The target was a putative DnaK suppressor protein from Pseudomonadota. Its binding site was a largely helical surface bordered by loops, and the starting binder was a 93-residue minibinder.

Target sequence: MDVTVFRKLILAEIAELEGLSKSSKSGRDPVTLDQQSVGRLSRMDAMQQQSMDLAREERRQQRLIILAAALQRIEADDYGYCLGCDEPIKPARLQIDPAVTTCVSCAV

Starting binder sequence: GPEREVTIYSPDGKKLAQFKGKSVEEIIEKAKEVLAKNKKEKRINLVVNIDSEDREEFIEEAKKYLEEKNIQYGMIKPLLNEPYILIDLKKNN

In silico complex, binder last:
Amino acid sequence: MDVTVFRKLILAEIAELEGLSKSSKSGRDPVTLDQQSVGRLSRMDAMQQQSMDLAREERRQQRLIILAAALQRIEADDYGYCLGCDEPIKPARLQIDPAVTTCVSCAV
Amino acid sequence: GPEREVTIYSPDGKKLAQFKGKSVEEIIEKAKEVLAKNKKEKRINLVVNIDSEDREEFIEEAKKYLEEKNIQYGMIKPLLNEPYILIDLKKNN
Repeated sequence: MDVTVFRKLILAEIAELEGLSKSSKSGRDPVTLDQQSVGRLSRMDAMQQQSMDLAREERRQQRLIILAAALQRIEADDYGYCLGCDEPIKPARLQIDPAVTTCVSCAV
Repeated sequence: GPEREVTIYSPDGKKLAQFKGKSVEEIIEKAKEVLAKNKKEKRINLVVNIDSEDREEFIEEAKKYLEEKNIQYGMIKPLLNEPYILIDLKKNN
């Protein structure tokens, strides 16, 4: 399998996610709970925003780990096979998501 | 030394375990236990939360320990602009 295009896609997405984390750094700061002068509804909105920011960061980190693992499989000459059944993953599926680890049948 | 949070992921990003450890030895040995308990997994990714000033020393110690114990690994490197080190740990064949 020619992995050149998939390596480039993976590296580009890693770089993009690393840049996005840098630009969204302030959104991960804890919310102080001493904003009583603003009122309860405003405090609840701030806590909801913090929860959404933390969830967004967790998904970004999970994606980075998946991409780094896919890059490792490329470097180990072990890329493009389903981890569930060991059959080749269709190239069209890898073009959509080069970090996918399973074929359609094993992706339950 | 400081106690470090470690999260273990399967290659497809499934969280397998989370624990704390102080030393390279403690962290790697606990990760080996996780890999052994997950019999369908041939490798895992360790995500270790380490302050930026300590990462280089930790990476050097981890490589030394893994090589000394003949433990197979793929890569140990920092994630850019992240408070993490990624370790790709494999089962020995």

All structures and binding effects described here were computed, not measured.

At the outset, binder Y9 and V47 lay against target I65, while binder M75 and D88 met target Q72. Binder R43 formed a salt bridge with target D78, and the binder's loops reached target E18, L83 and T101. Each variant was built on, and compared with, the best design so far, called the template.

Predicted binding to the target under K42R+D88Q was severely impaired. In the template, binder loop residue K42 grazed target D86, and D88 on strand 5 rested against target Q72. The edits kept the first charge and neutralized the second. The variant could not be placed reliably on the target, so its contacts offered no explanation.

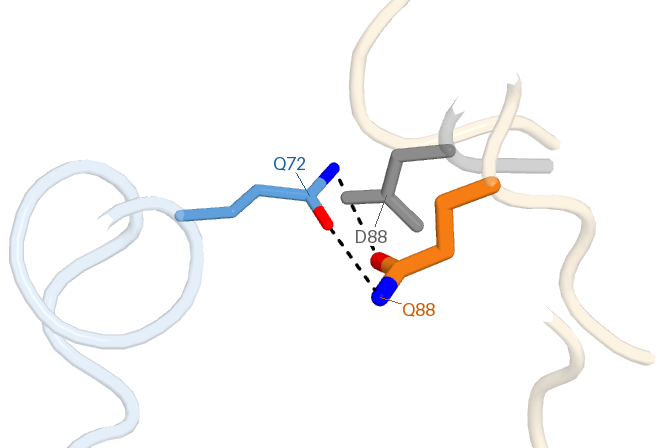
Binder edit D88Q beside target Q72, with the old side chain in gray, the new one in orange and the target in blue. The close-ups each come from a single predicted structure, whose polar contacts are dashed; the description keeps to bonds found in a majority of the models.

The R43H+D88S variant was predicted to bind the target less tightly than the template. Binder R43, on strand 3, had paired with target D78. Histidine is shorter and mostly neutral, so it probably could not sustain that salt bridge, while serine offered less surface to target Q72. No dependable model of the complex emerged to confirm either idea.

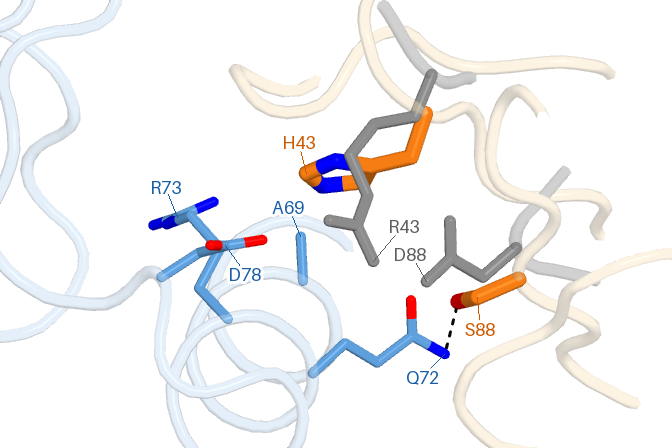
Binder edits R43H+D88S with target A69, Q72, R73 and D78.

All told, the L80H+Y84H variant was expected to bind the target more weakly. Binder loop residue L80 had leaned on target E18, and Y84 on strand 5 had both touched and hydrogen-bonded to target Q61. Histidine is more polar than leucine and shorter than tyrosine, so either contact may have suffered, but the variant's placement was uncertain.

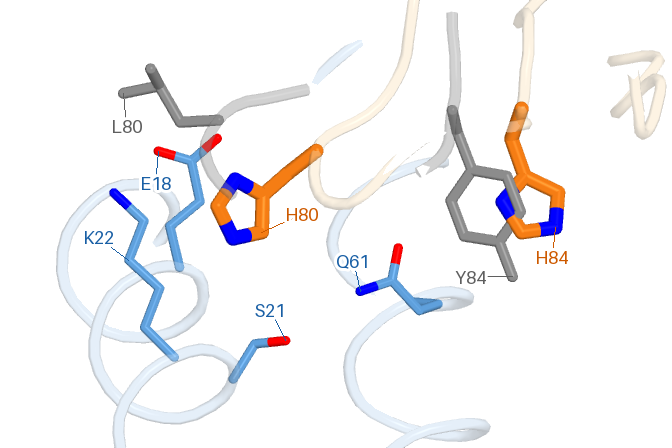
Binder edits L80H+Y84H with target E18, S21, K22 and Q61.

The binder bearing V47A+L80F outperformed the template in predicted binding. On strand 3, A47 only brushed target I65, which valine had pressed against, while F80 kept the contact with target E18. Binder Y84 and L86 now closed onto target I65, and binder L79 reached target A68. The smaller side chain may have let its neighbours approach, although the two edits were not separated. This variant became the template.

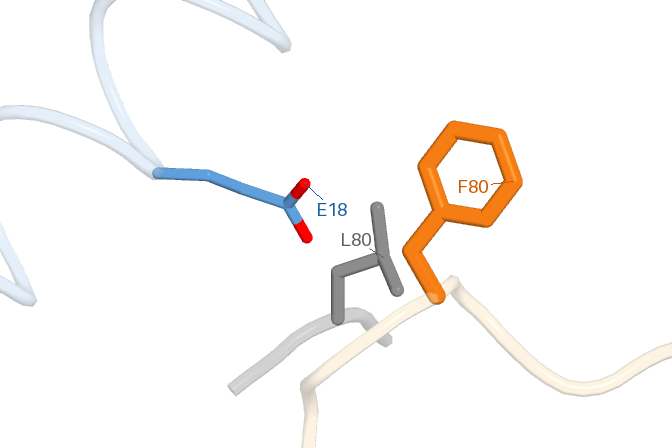
Binder edit L80F beside target E18.

With K42R+M75F, the binder's predicted affinity for the target rose sharply. R42 retained the salt bridge that lysine now made with target D86 and added a hydrogen bond to the backbone of target G84, a double role suited to arginine's branched tip. On strand 4, F75 gave up methionine's contacts with target Q72 and E75.

The binder also shifted: its G74 formed a backbone hydrogen bond to target Q72, its I76 met target A68 and its R43 met target L83, while links to target E58 and Q62 were lost. K42R had earlier appeared in a much weaker variant, so context seemed to matter. Both edits were carried forward.

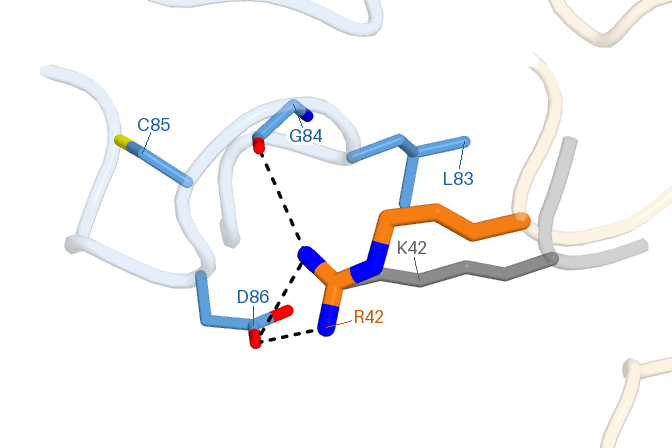
Binder edit K42R with target L83, G84, C85 and D86.

Under G13E+L79Q, computed binding to the target was greatly impaired. Binder loop residue G13 had skimmed target Q62 and I66, where glutamate may have lacked room. L79, in another binder loop, had lain against target E18 and made a backbone hydrogen bond to it. Without a trustworthy structure, crowding could not be distinguished from the loss of leucine's nonpolar surface.

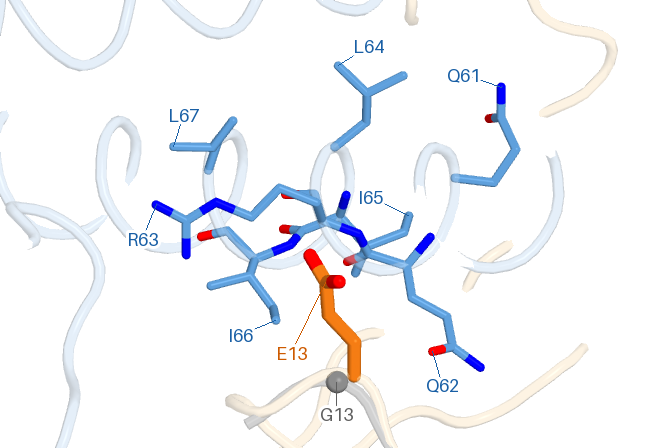
Binder edit G13E, laid onto the template's pose, with target Q61 through L67.

The complex with the R42Q+F80Y+Y84E variant was modelled as far less tight than the template's. Binder Q42, lacking arginine's charge and reach, released target G84 and D86. Binder E84 lost tyrosine's contact with target I65, a nonpolar residue poorly suited to a carboxylate. Y80 gained target I14 and L71, but the binder moved and its G74 lost the hydrogen bond to target Q72.

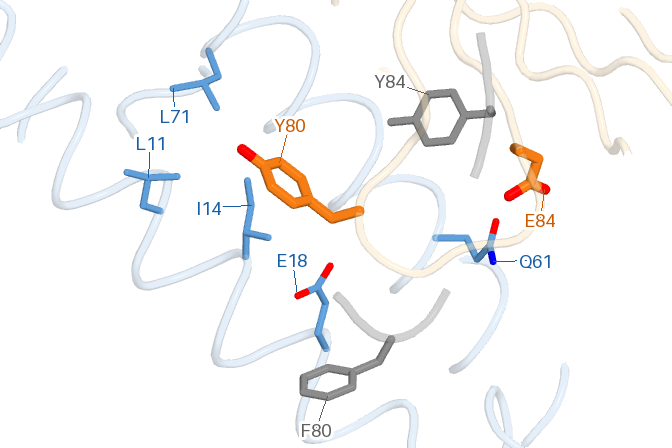
Binder edits F80Y+Y84E, with the old binder laid onto the new pose, near target L11, I14, E18, Q61 and L71.

Overall, the A47V+L79F variant was predicted to bind the target much more weakly. V47 regained close contact with target I65, and F79 left target E18 for L64 and A68. These nonpolar pairings looked reasonable locally, but the binder shifted, separating its G74 from target Q72 and its I76 from target A68. The added bulk may have disturbed a better overall fit.

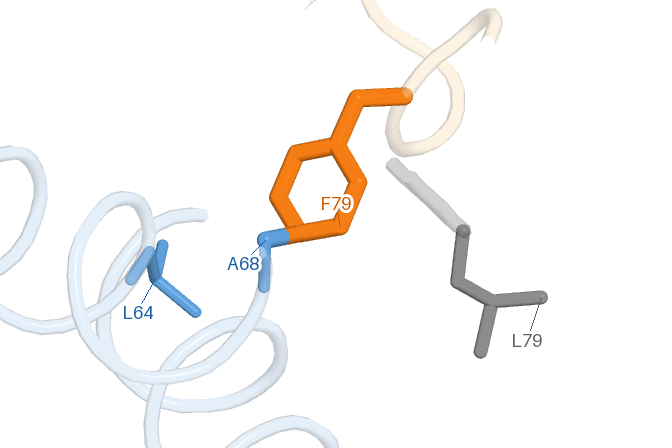
Binder edit L79F, with the old binder laid onto the new pose, near target L64 and A68.

The binder bearing P11F+F80D fell far below the template in predicted binding. Loop residue F11 kept proline's contacts with target L83 and T101 and added target R73. D80 hardly reached target E18, whose like charge could have repelled it. In the shifted complex, binder R42 and G74 lost their hydrogen bonds to target G84 and Q72, respectively.

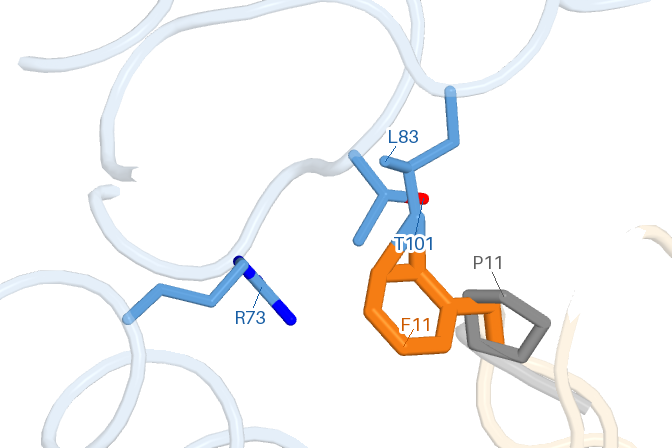
Binder edit P11F with target R73, L83 and T101.

When the binder was modified through P11N+L79A, its computed affinity fell steeply. Asparagine replaced a rigid, nonpolar ring that had rested on target L83 and T101, and alanine removed most of the side chain beside target E18. Both binder loops may have lost useful packing, although no reliable arrangement of the complex was obtained.

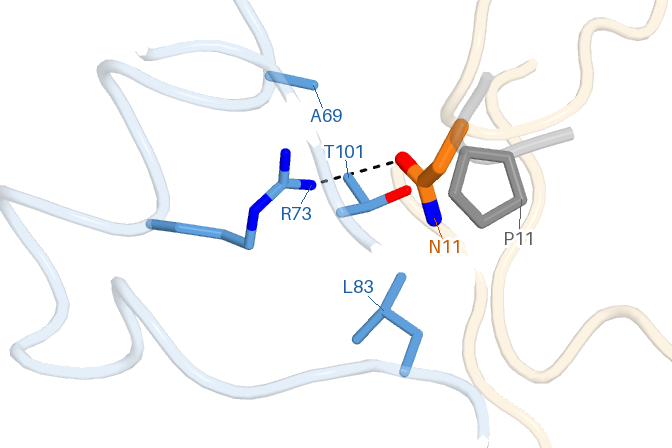
Binder edit P11N with target A69, R73, L83 and T101.

Modelled binding under Q72F+F80I was strongly impaired. The binder's own Q72, a loop residue, had touched target A76, whereas phenylalanine found no lasting partner. I80 kept only a trace of the ring's contact with target E18 and none with target K22. The binder moved, and its G74 and L79 lost their backbone hydrogen bonds, which plausibly added to the cost.

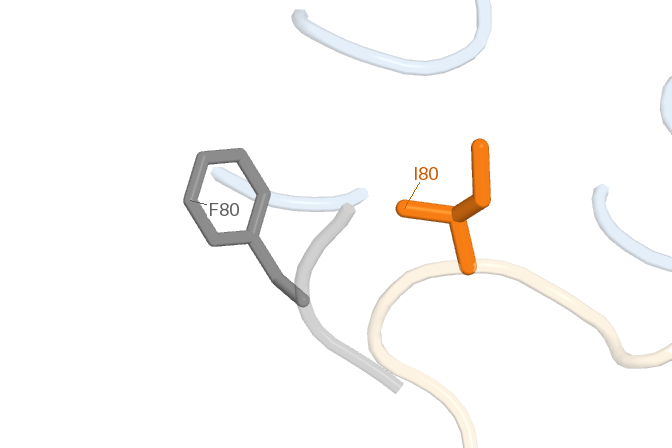
Binder edit F80I, with the old binder laid onto the new pose and no target residue close enough to draw.

The R42M+G74H variant was expected to hold the target far less tightly than the template. Methionine could supply neither the salt bridge to target D86 nor the hydrogen bond to target G84, and it merely grazed target L83. On strand 4, H74 lay against target Q72 without glycine's backbone hydrogen bond. The loss of these polar links was a likely cause.

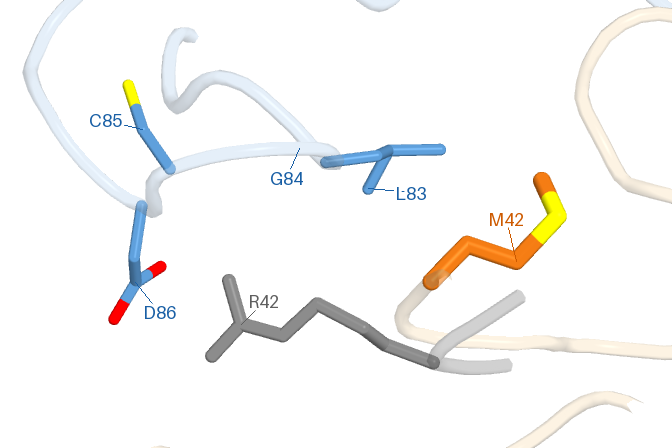
Binder edit R42M with target L83, G84, C85 and D86.

All told, the K15Y+Q72N variant was computed to bind the target far more weakly. Binder loop residue K15 had scarcely touched target E58, and Y15 made no stable contact. N72, one carbon shorter than glutamine, lost target A76. The binder again shifted and lost the hydrogen bond from its G74 to target Q72, suggesting that peripheral residues could influence how the whole interface sat.

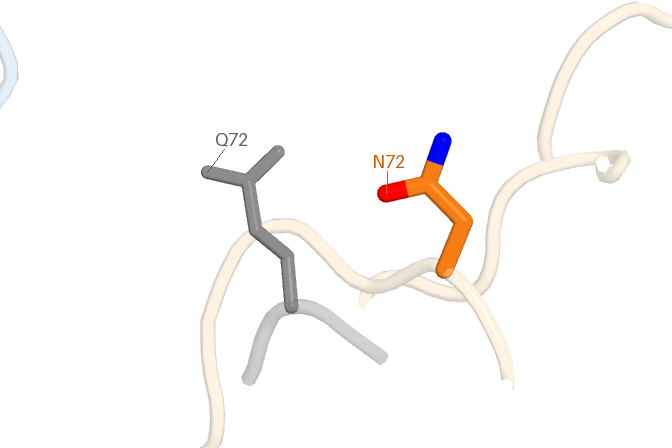
Binder edit Q72N, with the old binder laid onto the new pose and no target residue near enough to show.

The binder bearing R43Q+L79R was predicted to underperform the template by a wide margin. R43 had used its charge on target D78 while also lying against target L83. Glutamine removed that charge, and R79 replaced the leucine beside target E18. A new salt bridge there was conceivable, but the complex was too uncertain to show one.

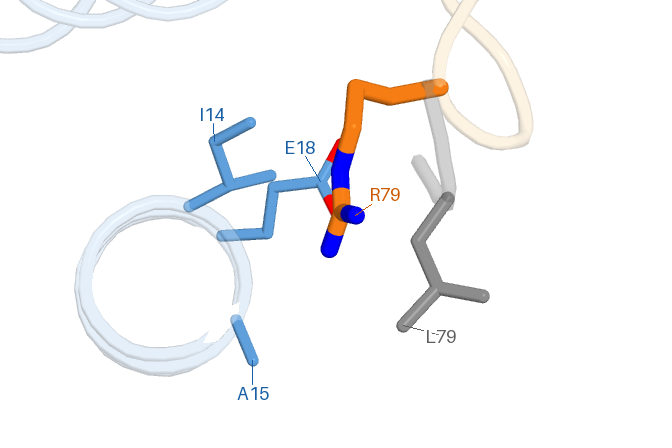
Binder edit L79R, laid onto the template's pose, with target I14, A15 and E18.

With K15G+A47S, the binder's expected affinity for the target fell. G15 lost only a marginal contact with target E58, and S47 brushed target I65 just as alanine had, so the contacts explained little. Glycine may have loosened the loop, or serine's hydroxyl may have been a poor neighbour for isoleucine.

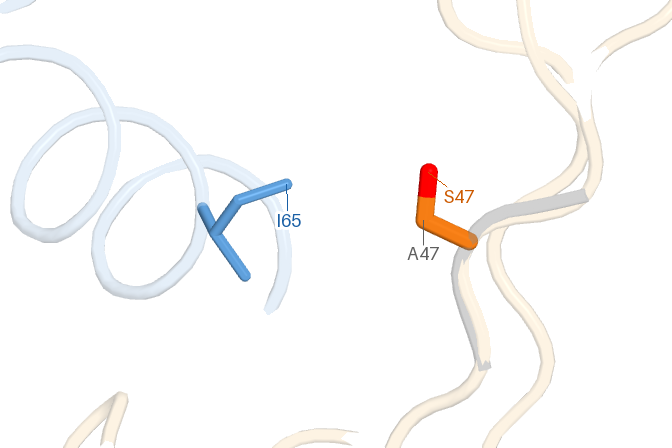
Binder edit A47S beside target I65.

Predicted binding to the target under R43M+N45L+D88Q was improved. On strand 3, M43 gave up the salt bridge to target D78 but stayed against target L83, and L45 covered target I66 and A69, where asparagine had only grazed the alanine. Both placed nonpolar side chains on nonpolar surface. Q88 removed a negative charge near target D78, rested on target A69, and hydrogen-bonded to that residue's backbone and to target R73.

The binder shifted, and its F80 left target E18 and K22. D88Q had earlier belonged to a much weaker variant, so any benefit from it probably depended on its surroundings. All three edits entered the template.

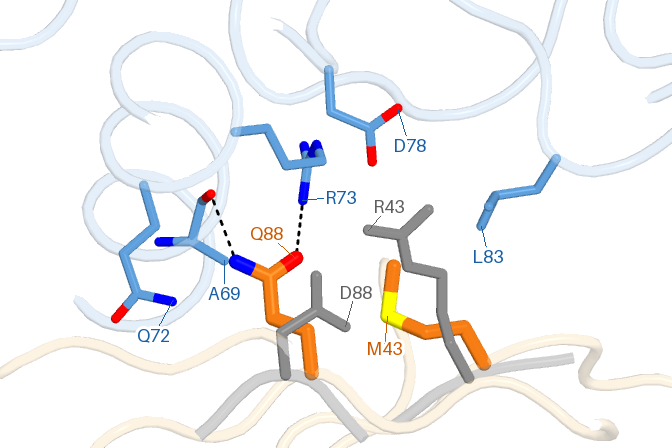
Binder edits R43M+D88Q with target A69, Q72, R73, D78 and L83.

On this template, A47V+L79F gave a complex predicted to be much less tight. V47 again pressed on target I65, while F79 exchanged leucine's contact with target Q61 for target L64, I65 and A68. The extra contacts did not themselves explain the decline, but the same result on two templates suggested that this helix face tolerated the combined bulk poorly.

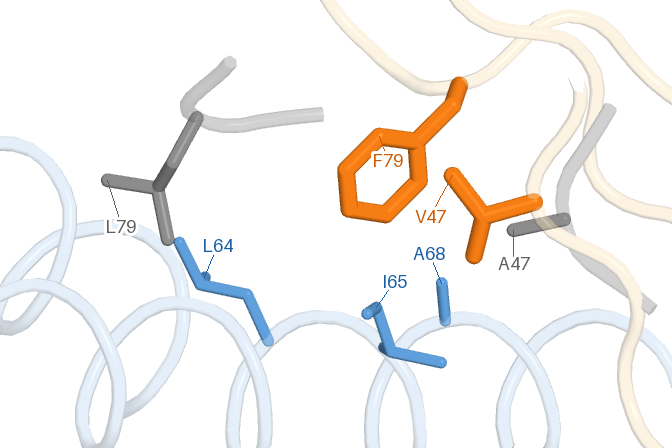
Binder edits A47V+L79F, with the old binder laid onto the new pose, near target L64, I65 and A68.

Taken together, G13K+I76F+L86M was modelled as binding the target more weakly. K13 brought a positive charge near target R63, a likely source of repulsion. F76 on strand 4 sat more fully against target A68. M86 on strand 5 kept leucine's contact and backbone hydrogen bond with target Q72 but traded target A68 and A69 for I65. Binder L79 and F80 regained target E18 and K22, respectively, while binder P11 lost target L83.

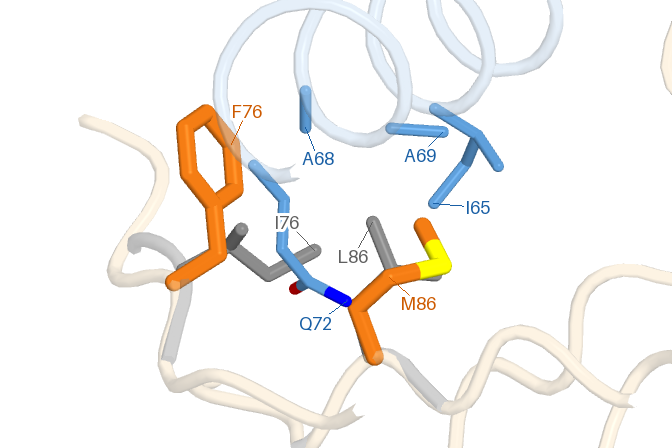
Binder edits I76F+L86M with target I65, A68, A69 and Q72.

The best design was therefore the template established by R43M+N45L+D88Q. In all it carried K42R+R43M+N45L+V47A+M75F+L80F+D88Q, its interface was modelled with confidence, and its predicted binding was far better than that of the starting binder.

Final binder sequence: GPEREVTIYSPDGKKLAQFKGKSVEEIIEKAKEVLAKNKKERMILLAVNIDSEDREEFIEEAKKYLEEKNIQYGFIKPLFNEPYILIQLKKNN

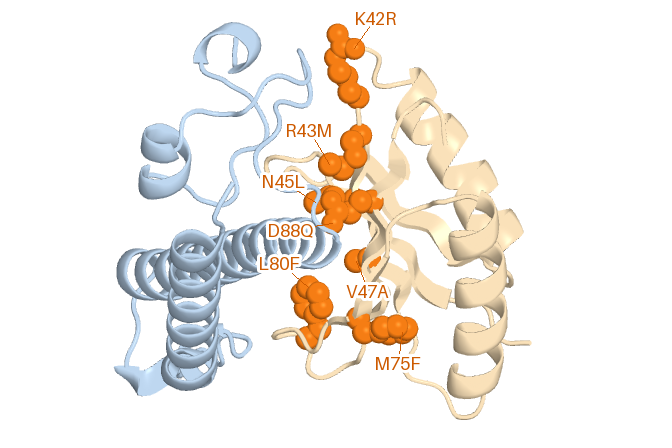
The final complex, with the target in pale blue, the binder in pale orange and side chains that differ from the start as orange spheres.

The predictions favored a binder that covered the target's nonpolar patches: binder Y9 on target I65, L45 on target I66 and A69, L86 on target A68 and A69, and P11 and M43 on target L83. Around this packing they favored well-placed polar links. Binder G74 and L86 made backbone hydrogen bonds to target Q72, whose own backbone bonded to binder Q72. The neutral amide of binder Q88 engaged target A69 and R73, and binder K90 supplied a positive partner for target D78.

Because edits always came in groups, preferences at single positions remained inferences. On that footing, the predictions favored keeping binder R42, glycine at 13 and 74, a small nonpolar residue at 47 and leucine at 79. They disfavored like charges near target E18, R63 or D78, replacing binder Y84 with histidine or glutamate, and enlarging binder positions 47 and 79 together. They also favored preserving the hydrogen bond from binder G74 to target Q72: every variant seen to lose it had much weaker predicted binding, whatever contacts it gained.